Substitutions in a nanobody against a DUF3144 protein

The target is the DUF3144 domain-containing protein of Pseudoxanthomonas winnipegensis.

Target sequence: MADDTQAPPSIDAPLDPQFFDVVNKFVQLANRQGGIHGSKRTSFAALYGVARYNAHVYLTVEPSPAESRQGFLDYMTGLYRRMLNEHLDILGAERGVDVGASELAAAYAAAQQAEQASRDSQPE

Starting nanobody, numbered sequentially: QVQLQESGGGLVQAGGSLRLSCVASGRPVSNLATVWFRQAPGKERKFVAAILPTMIFYAESVKGRFTISRDNAKNTVHLQMNSLKPEDTAVYYCHSYDLTTLKHYWGKGTQVTVSS

This is the structural model for those sequences.
Amino acid sequence: MADDTQAPPSIDAPLDPQFFDVVNKFVQLANRQGGIHGSKRTSFAALYGVARYNAHVYLTVEPSPAESRQGFLDYMTGLYRRMLNEHLDILGAERGVDVGASELAAAYAAAQQAEQASRDSQPE
Amino acid sequence: QVQLQESGGGLVQAGGSLRLSCVASGRPVSNLATVWFRQAPGKERKFVAAILPTMIFYAESVKGRFTISRDNAKNTVHLQMNSLKPEDTAVYYCHSYDLTTLKHYWGKGTQVTVSS
């Protein structure tokens, strides 16, 4: 069985300022296209284009594409769902809009408990 | 207009621990992706760890030794550095990206020196 060191290529490359500049370029492009073509049509087009790009990258870097297929699909769809949940929570709070219960309550709690454990390991 | 201030750097012997803090003002840390980088003299800046609202990432060289965390009450991100090695010697910078305004913010860095 493959172990964690043999997992499919991931997107946890270094998160540096240039990474977030690239994020901004995607958001800016979507906003411009949304102004021209409508936001719902642009949202679908963005998802379709990104799916094509990620499939291309997978086929470029994955040495065992048939065996890794399901793991890749599960990873990518789970990651996107998590990121969409984060942005709903953040934007809802920023705008004062009730977006319903977050699916990420456990993840927020885990981050909070990691801080408490780190604090408790310090003198004083 | 977010301001970031790092603290907690210093001189420590190998095997020791340090706890870095990055205090944000102007925006809640829960709205930020906060990233620690380090830069040794004459070297490129290297990723250390990142904390997003629900996701945490580590460089392989620090995994298991460093822990990044967020204290929302103090509007602070911490980097707990255990089992320090001389190769961890660097200036450590915090960087934040605001997930709602899409703007970047930087701290001025804090020196960490690990002696043999």

All structures and binding outcomes here are computed, and none is measured.

Binder Y97, in CDR3, rests against target F20 and N24 and hydrogen bonds to N24. What does Y to L at position 97 do? Predicted binding is much weaker, with no reliable placement on the target. Leucine keeps hydrophobic character, but the ring, the hydroxyl or both probably matter. The starting design remains the parent, the best design so far, on which the next trial builds.

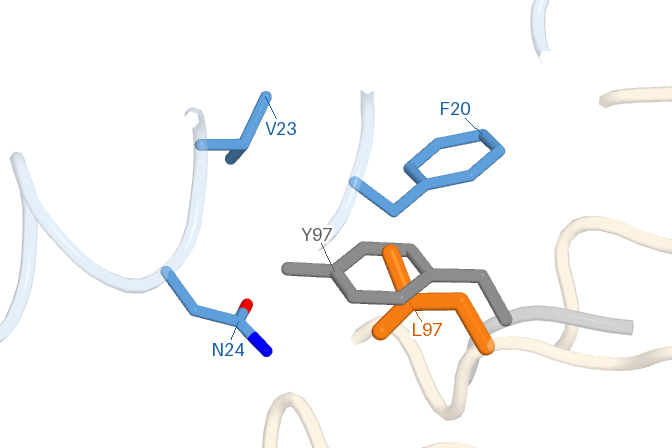
Y to L at position 97, old side chain gray and new orange, with target F20, V23 and N24 in blue. In every panel, a dashed line is a polar contact in that particular model; the description keeps to bonds found in a majority of the models.

Binder N31 hydrogen bonds to target E94, binder T54 to target R82 and E86, and binder M55 leans on R82. What follows from combining N to F at position 31, T to Y at position 54 and M to R at position 55? Predicted affinity increases, and this design becomes the parent. In a shifted pose, F31 lies against target A93 and E94. Y54 hydrogen bonds to target D89 and touches E86, L104, A105 and Y108. R55 sits near the like charge of R82, and binder S69 leaves target E115. The added aromatic surface may outweigh those costs, though this trial cannot divide the credit.

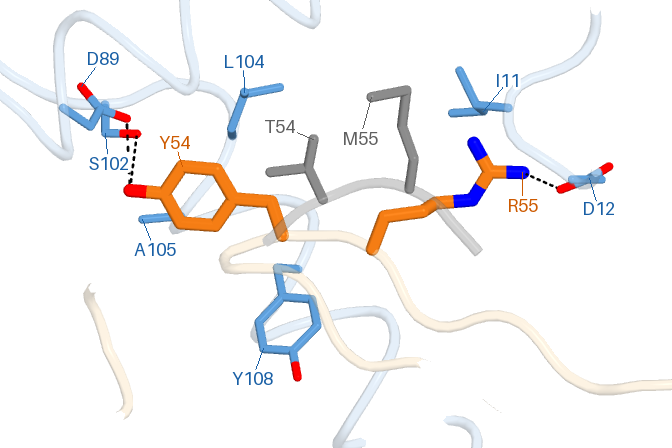
T to Y at position 54 and M to R at position 55, with target D12, D89, L104 and Y108.

In CDR3, binder H104 touches target P17 and F20 and hydrogen bonds to D21. How does H to Q at position 104 fare? Predicted binding is improved, and the substitution is carried forward. Q104 keeps those contacts and adds a hydrogen bond to the backbone of P17, although binder L102 loses its packing against target N24. The flexible amide may reach polar partners more easily than the ring.

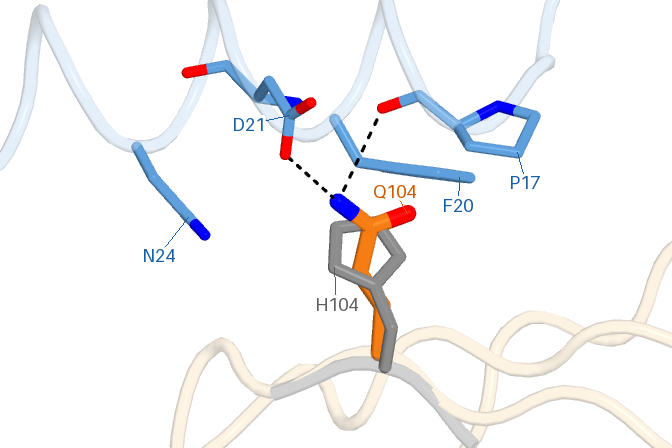
H to Q at position 104, with target P17, F20 and D21.

Binder S30, in CDR1, only grazes target I90. What comes of S to T at position 30? Predicted binding is essentially unchanged, and the parent keeps serine. T30 makes the same glancing contact, so its extra methyl group probably finds little to bury.

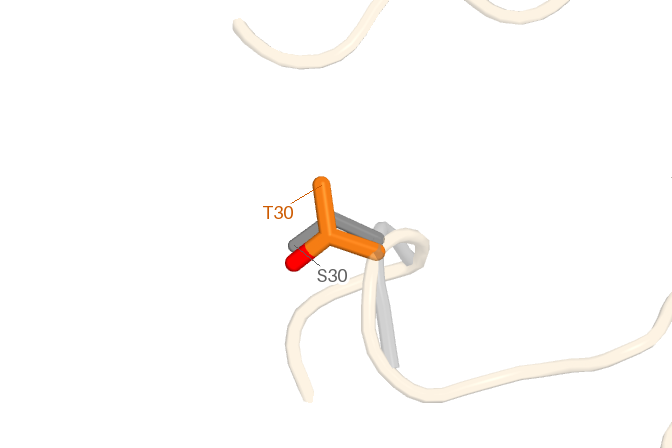
S to T at position 30, with no target residue near enough to draw.

Binder Y54, in CDR2, lies among target E86, L104, A105 and Y108 and bonds to D89. What about Y to D at position 54? Predicted affinity decreases sharply, and no dependable pose emerges. Aspartate removes the ring and would bring negative charge toward E86 and D89, a likely source of repulsion.

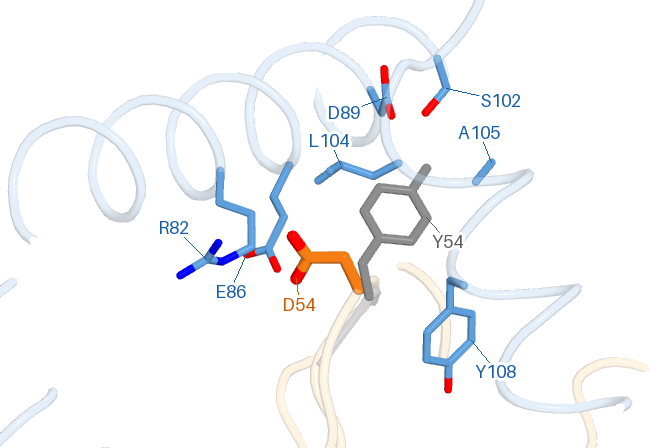
Y to D at position 54, laid onto the parent's pose, with target E86, D89 and Y108.

Next door, binder P53 touches target I90. How does the design respond to P to Y at position 53? It is predicted to bind worse. Y53 reaches target E86 as well as I90, but the pose moves and binder Y54 loses its hydrogen bond and packing with target D89. The larger residue seems to gain contact at its neighbor's expense.

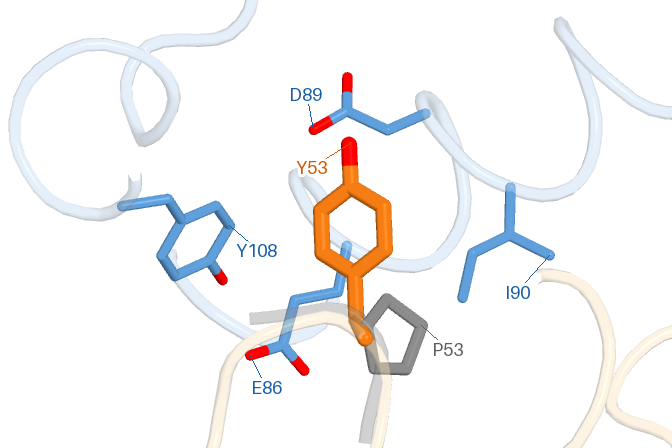
P to Y at position 53, with target E86, D89 and I90.

Binder R27, in CDR1, forms a salt bridge with target E94. Where does R to F at position 27 lead? Predicted binding is greatly reduced, and the binder's position becomes uncertain. An uncharged ring cannot form that bridge, which may help hold this parent in place.

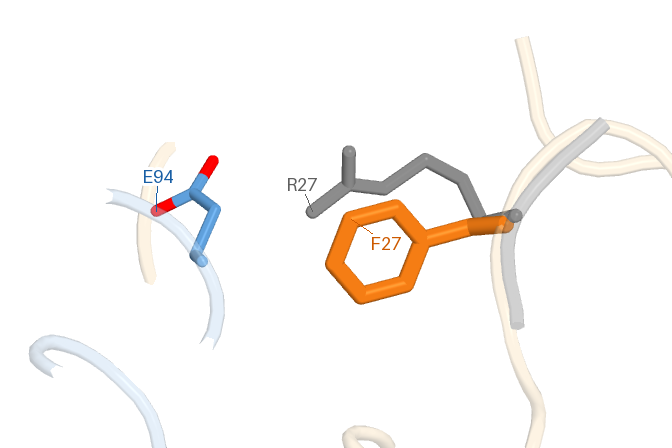
R to F at position 27, laid onto the parent's pose, with target E94.

Consider binder Y54 again, bonded to target D89 and resting against L104, A105 and Y108. What happens with Y to T at position 54, restoring the starting residue? Predicted binding is weaker. The pose shifts, T54 recovers its hydrogen bonds to target R82 and E86, and binder D71 gains a salt bridge with target R119. Tyrosine therefore contributes in its own right, perhaps because its broad ring and reach to D89 are worth more than those polar contacts.

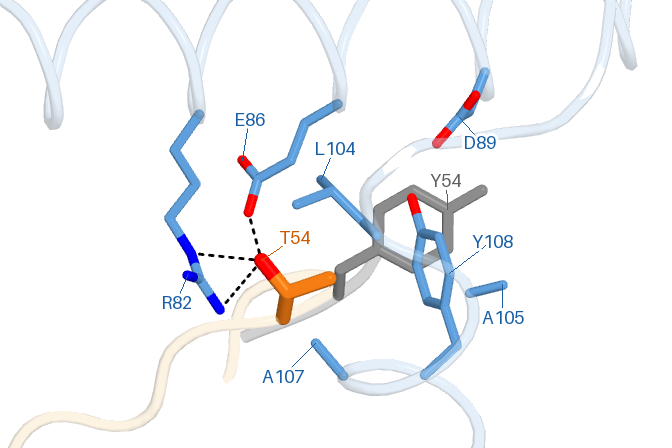
Y to T at position 54, with target R82, E86, D89 and Y108.

Binder Y97 still meets target F20 and N24. How does Y to M at position 97 compare? The variant is predicted to bind far worse and has no trustworthy pose. Methionine is flexible, but like leucine it lacks the flat face and hydroxyl that appear to suit this spot.

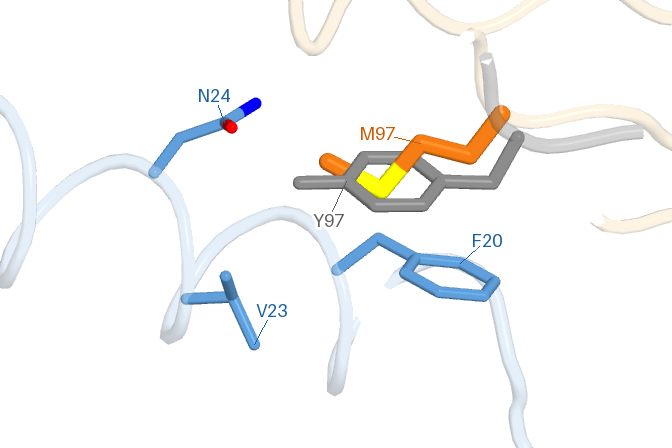
Y to M at position 97, with target F20, V23 and N24.

Binder R27 pairs with target E94, binder P53 touches target I90, and binder Y97 meets target F20 and N24. What is the joint effect of R to K at position 27, P to K at position 53 and Y to L at position 97? Predicted binding is far weaker, and the complex cannot be modelled reliably. Leucine at 97 was very costly alone in the starting design and may be enough to explain this, so little can be said of either lysine.

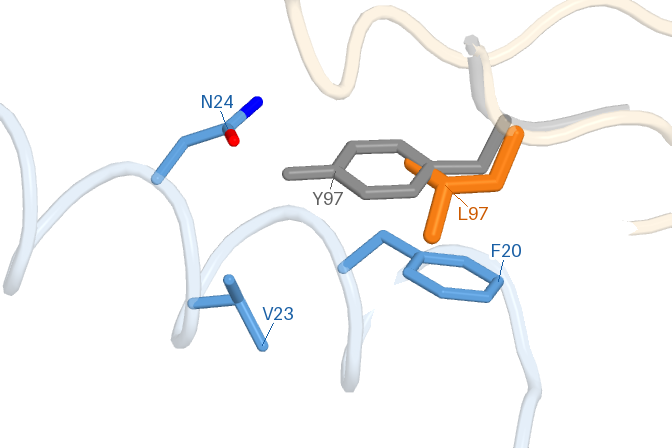
Y to L at position 97, laid onto the parent's pose, with target F20, V23 and N24.

Binder R55 sits near target R82, binder Y97 bonds to target N24, and binder L99 brushes target H87 and I90. What results from R to S at position 55, Y to Q at position 97 and L to D at position 99? Predicted affinity decreases steeply, leaving the pose unresolved. Any relief of repulsion at R82 is apparently outweighed, possibly by losing the tyrosine, though the effects cannot be separated.

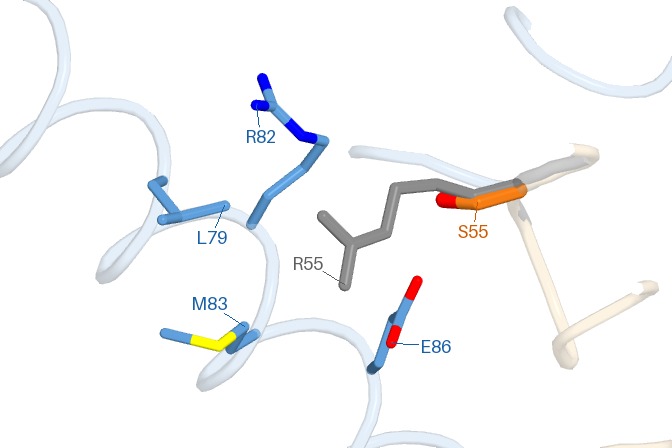
R to S at position 55, laid onto the parent's pose, with target L79, R82, M83 and E86.

Take binder Y97 by itself, with its packing against target F20 and its hydrogen bond to target N24. What does Y to R at position 97 bring? Predicted binding is strongly reduced, with no settled pose. Arginine can donate hydrogen bonds, but its charged, flexible side chain is probably a poor replacement for an aromatic ring beside F20.

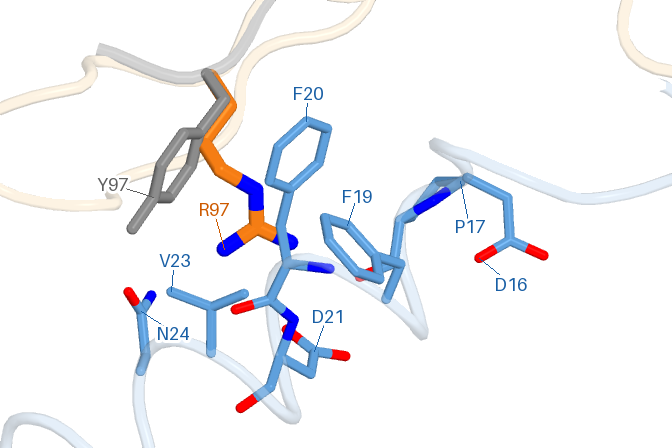
Y to R at position 97, laid onto the parent's pose, with target P17, F20, D21 and N24.

Binder L52 touches target L15, binder Y54 bonds to target D89, and binder L102 rests on target V27. How do L to I at position 52, Y to N at position 54 and L to I at position 102 fare together? This design is predicted to bind much worse, and its placement is unclear. Losing the ring at 54 is a plausible cause, as with aspartate and threonine, although the altered branching of either isoleucine could contribute.

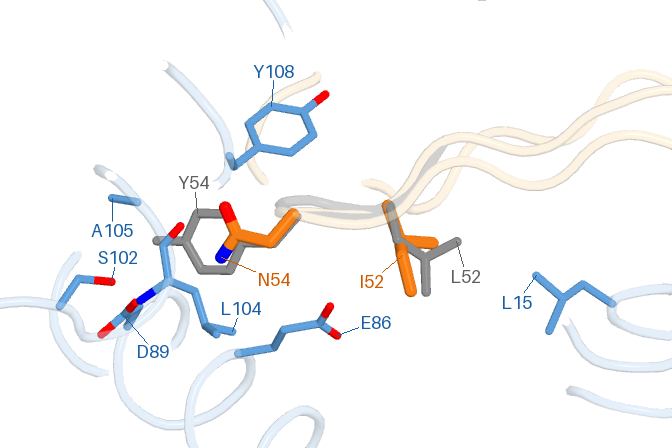
Y to N at position 54 and L to I at position 52, laid onto the parent's pose, with target L15, E86, D89 and Y108.

Binder R27, L52 and R55 lie by target E94, L15 and R82, respectively. What if the trial combines R to I at position 27, L to I at position 52 and R to S at position 55? Predicted affinity decreases greatly, and no convincing pose appears. Like phenylalanine, isoleucine at 27 cannot form a salt bridge to E94, which may be part of the reason, but no single substitution can be blamed.

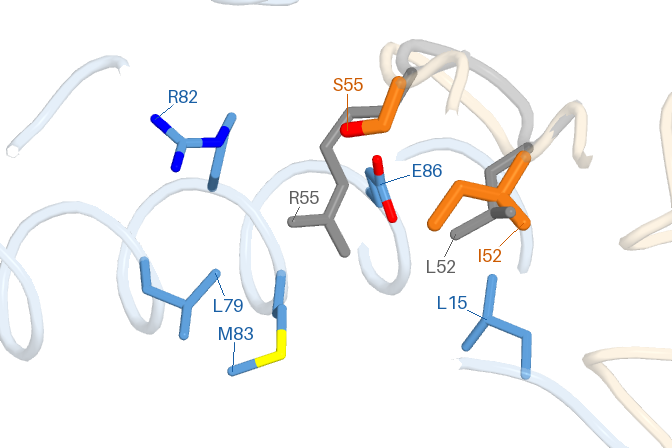
R to S at position 55 and L to I at position 52, laid onto the parent's pose, with target L15, R82 and E86.

Return to binder P53 and its contact with target I90. What happens with P to G at position 53? Predicted binding is much weaker, and the binder has no well-defined position. Glycine removes the side chain and frees a backbone that proline restrains, so it may loosen the loop that presents binder Y54.

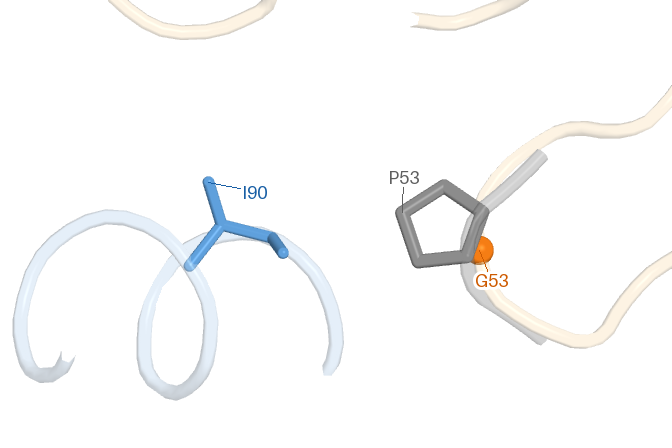
P to G at position 53, laid onto the parent's pose, with target I90.

At the base of CDR3, binder H95 lies against target P17 and F20. How does H to V at position 95 turn out? The design is predicted to bind far worse. V95 makes no lasting target contact, and the pose shifts. Binder A33 reaches F20 and binder R55 forms a salt bridge with target D12, but binder Y97 and L102 both lose their hydrogen bonds to target N24. Valine may be too short to keep CDR3 seated on this helix.

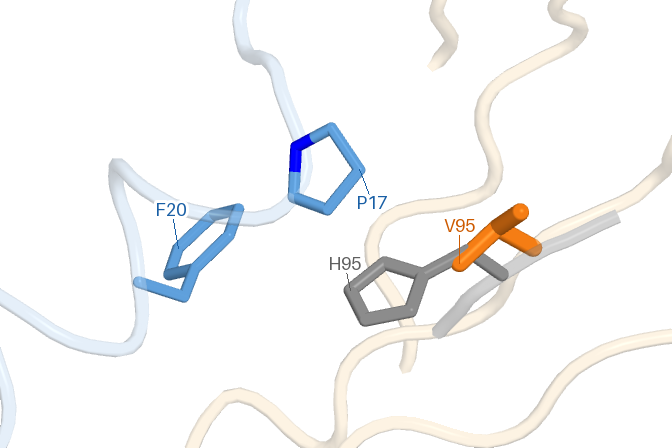
H to V at position 95, with target P17 and F20.

Binder L102 rests on target V27 while its backbone hydrogen bonds to target N24. What comes of L to D at position 102? Predicted binding is severely reduced, and the pose is in doubt. Aspartate could in principle keep the backbone bond, so the likelier problem is a charge placed against hydrophobic V27.

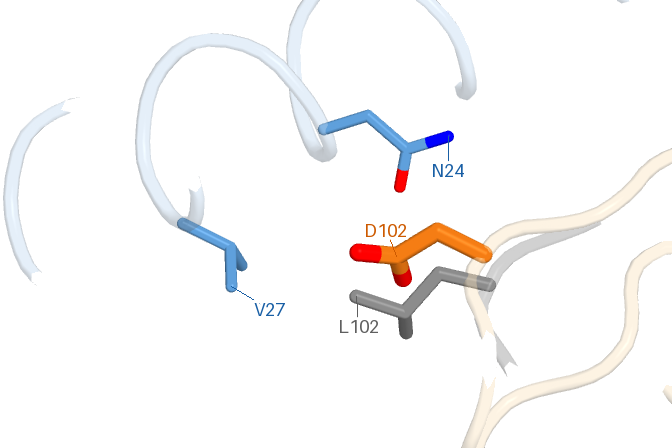
L to D at position 102, laid onto the parent's pose, with target N24 and V27.

Binder L52, in CDR2, touches target L15. Where does L to F at position 52 lead? Predicted binding is stronger, and this design becomes the parent. F52 reaches both L15 and target F20, probably filling that hydrophobic patch more completely. Binder F47 gains contact with L15, and binder R55 forms a salt bridge with target D12. Meanwhile binder F57 leaves L15, binder H95 leaves target P17, and binder R27 loses its bridge to target E94. That bridge is thus dispensable here, and it may not fully explain the earlier results at 27.

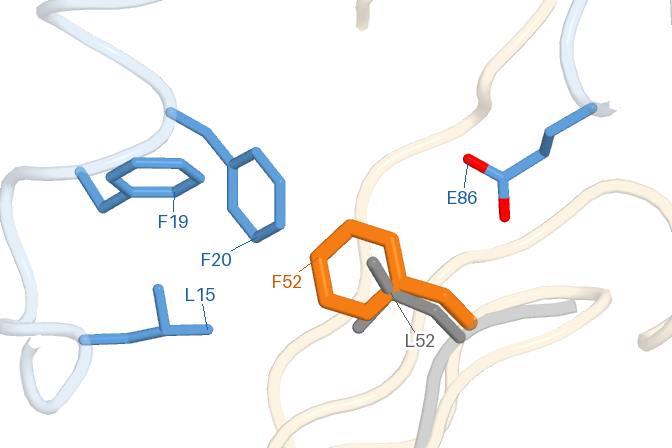
L to F at position 52, with target L15, F19, F20 and E86.

Binder P53 now touches target E86 and I90, binder H95 and Q104 both touch target F20, and Q104 bonds to target D21. What follows from P to S at position 53, H to V at position 95 and Q to R at position 104? Predicted affinity decreases sharply, with no credible pose. Valine at 95 and replacements of the proline were each costly in the previous parent and may be so again, while the arginine's effect remains unknown.

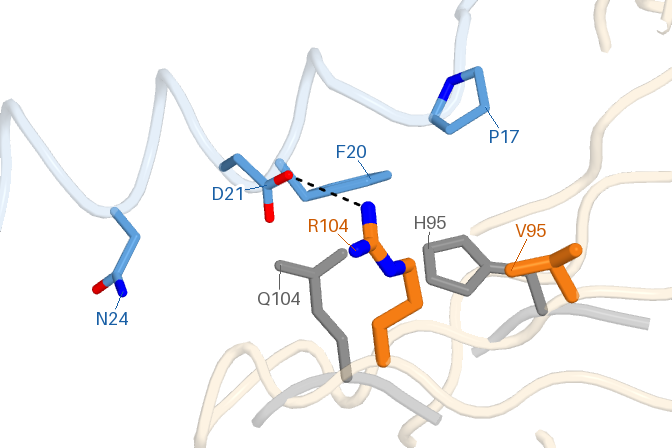
Q to R at position 104 and H to V at position 95, with target P17, F20, D21 and N24.

The best design overall carries F31, F52, Y54, R55 and Q104. It is predicted to bind far better than the starting nanobody, and its interface is modelled with confidence.

Final sequence: QVQLQESGGGLVQAGGSLRLSCVASGRPVSFLATVWFRQAPGKERKFVAAIFPYRIFYAESVKGRFTISRDNAKNTVHLQMNSLKPEDTAVYYCHSYDLTTLKQYWGKGTQVTVSS

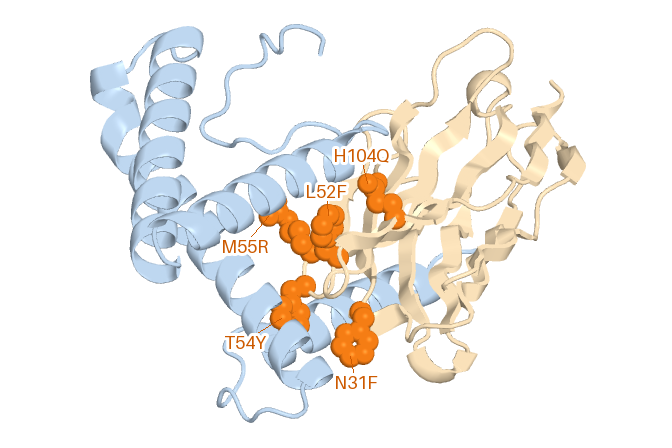
The whole final complex, target pale blue and binder pale orange, with side chains that differ from the start as orange spheres.

What, then, does this target want from a binder? Around target L15 and F20, the predictions favor rings: phenylalanine at binder position 52, histidine at 95, and tyrosine at 97, which also hydrogen bonds to target N24. Nearby, they favor a hydrophobic leucine at binder position 102 against target V27, and glutamine at binder position 104 bonded to target D21.

Along the target's acidic helix, the predictions favor tyrosine at binder position 54, reaching target D89, L104 and Y108, with a compact, rigid proline before it. Binder F31 covers target I90, A93 and E94, and binder R55 pairs with target D12, though neither is tested alone. Arginine at binder position 27 seems worth keeping even though its salt bridge does not persist.

The predictions argue against replacing the tyrosines at binder positions 54 and 97, putting aspartate at 54 or 102, shrinking 95 to valine, and making 53 either bulky or highly flexible. A new contact seems to help only when the main anchors stay in place.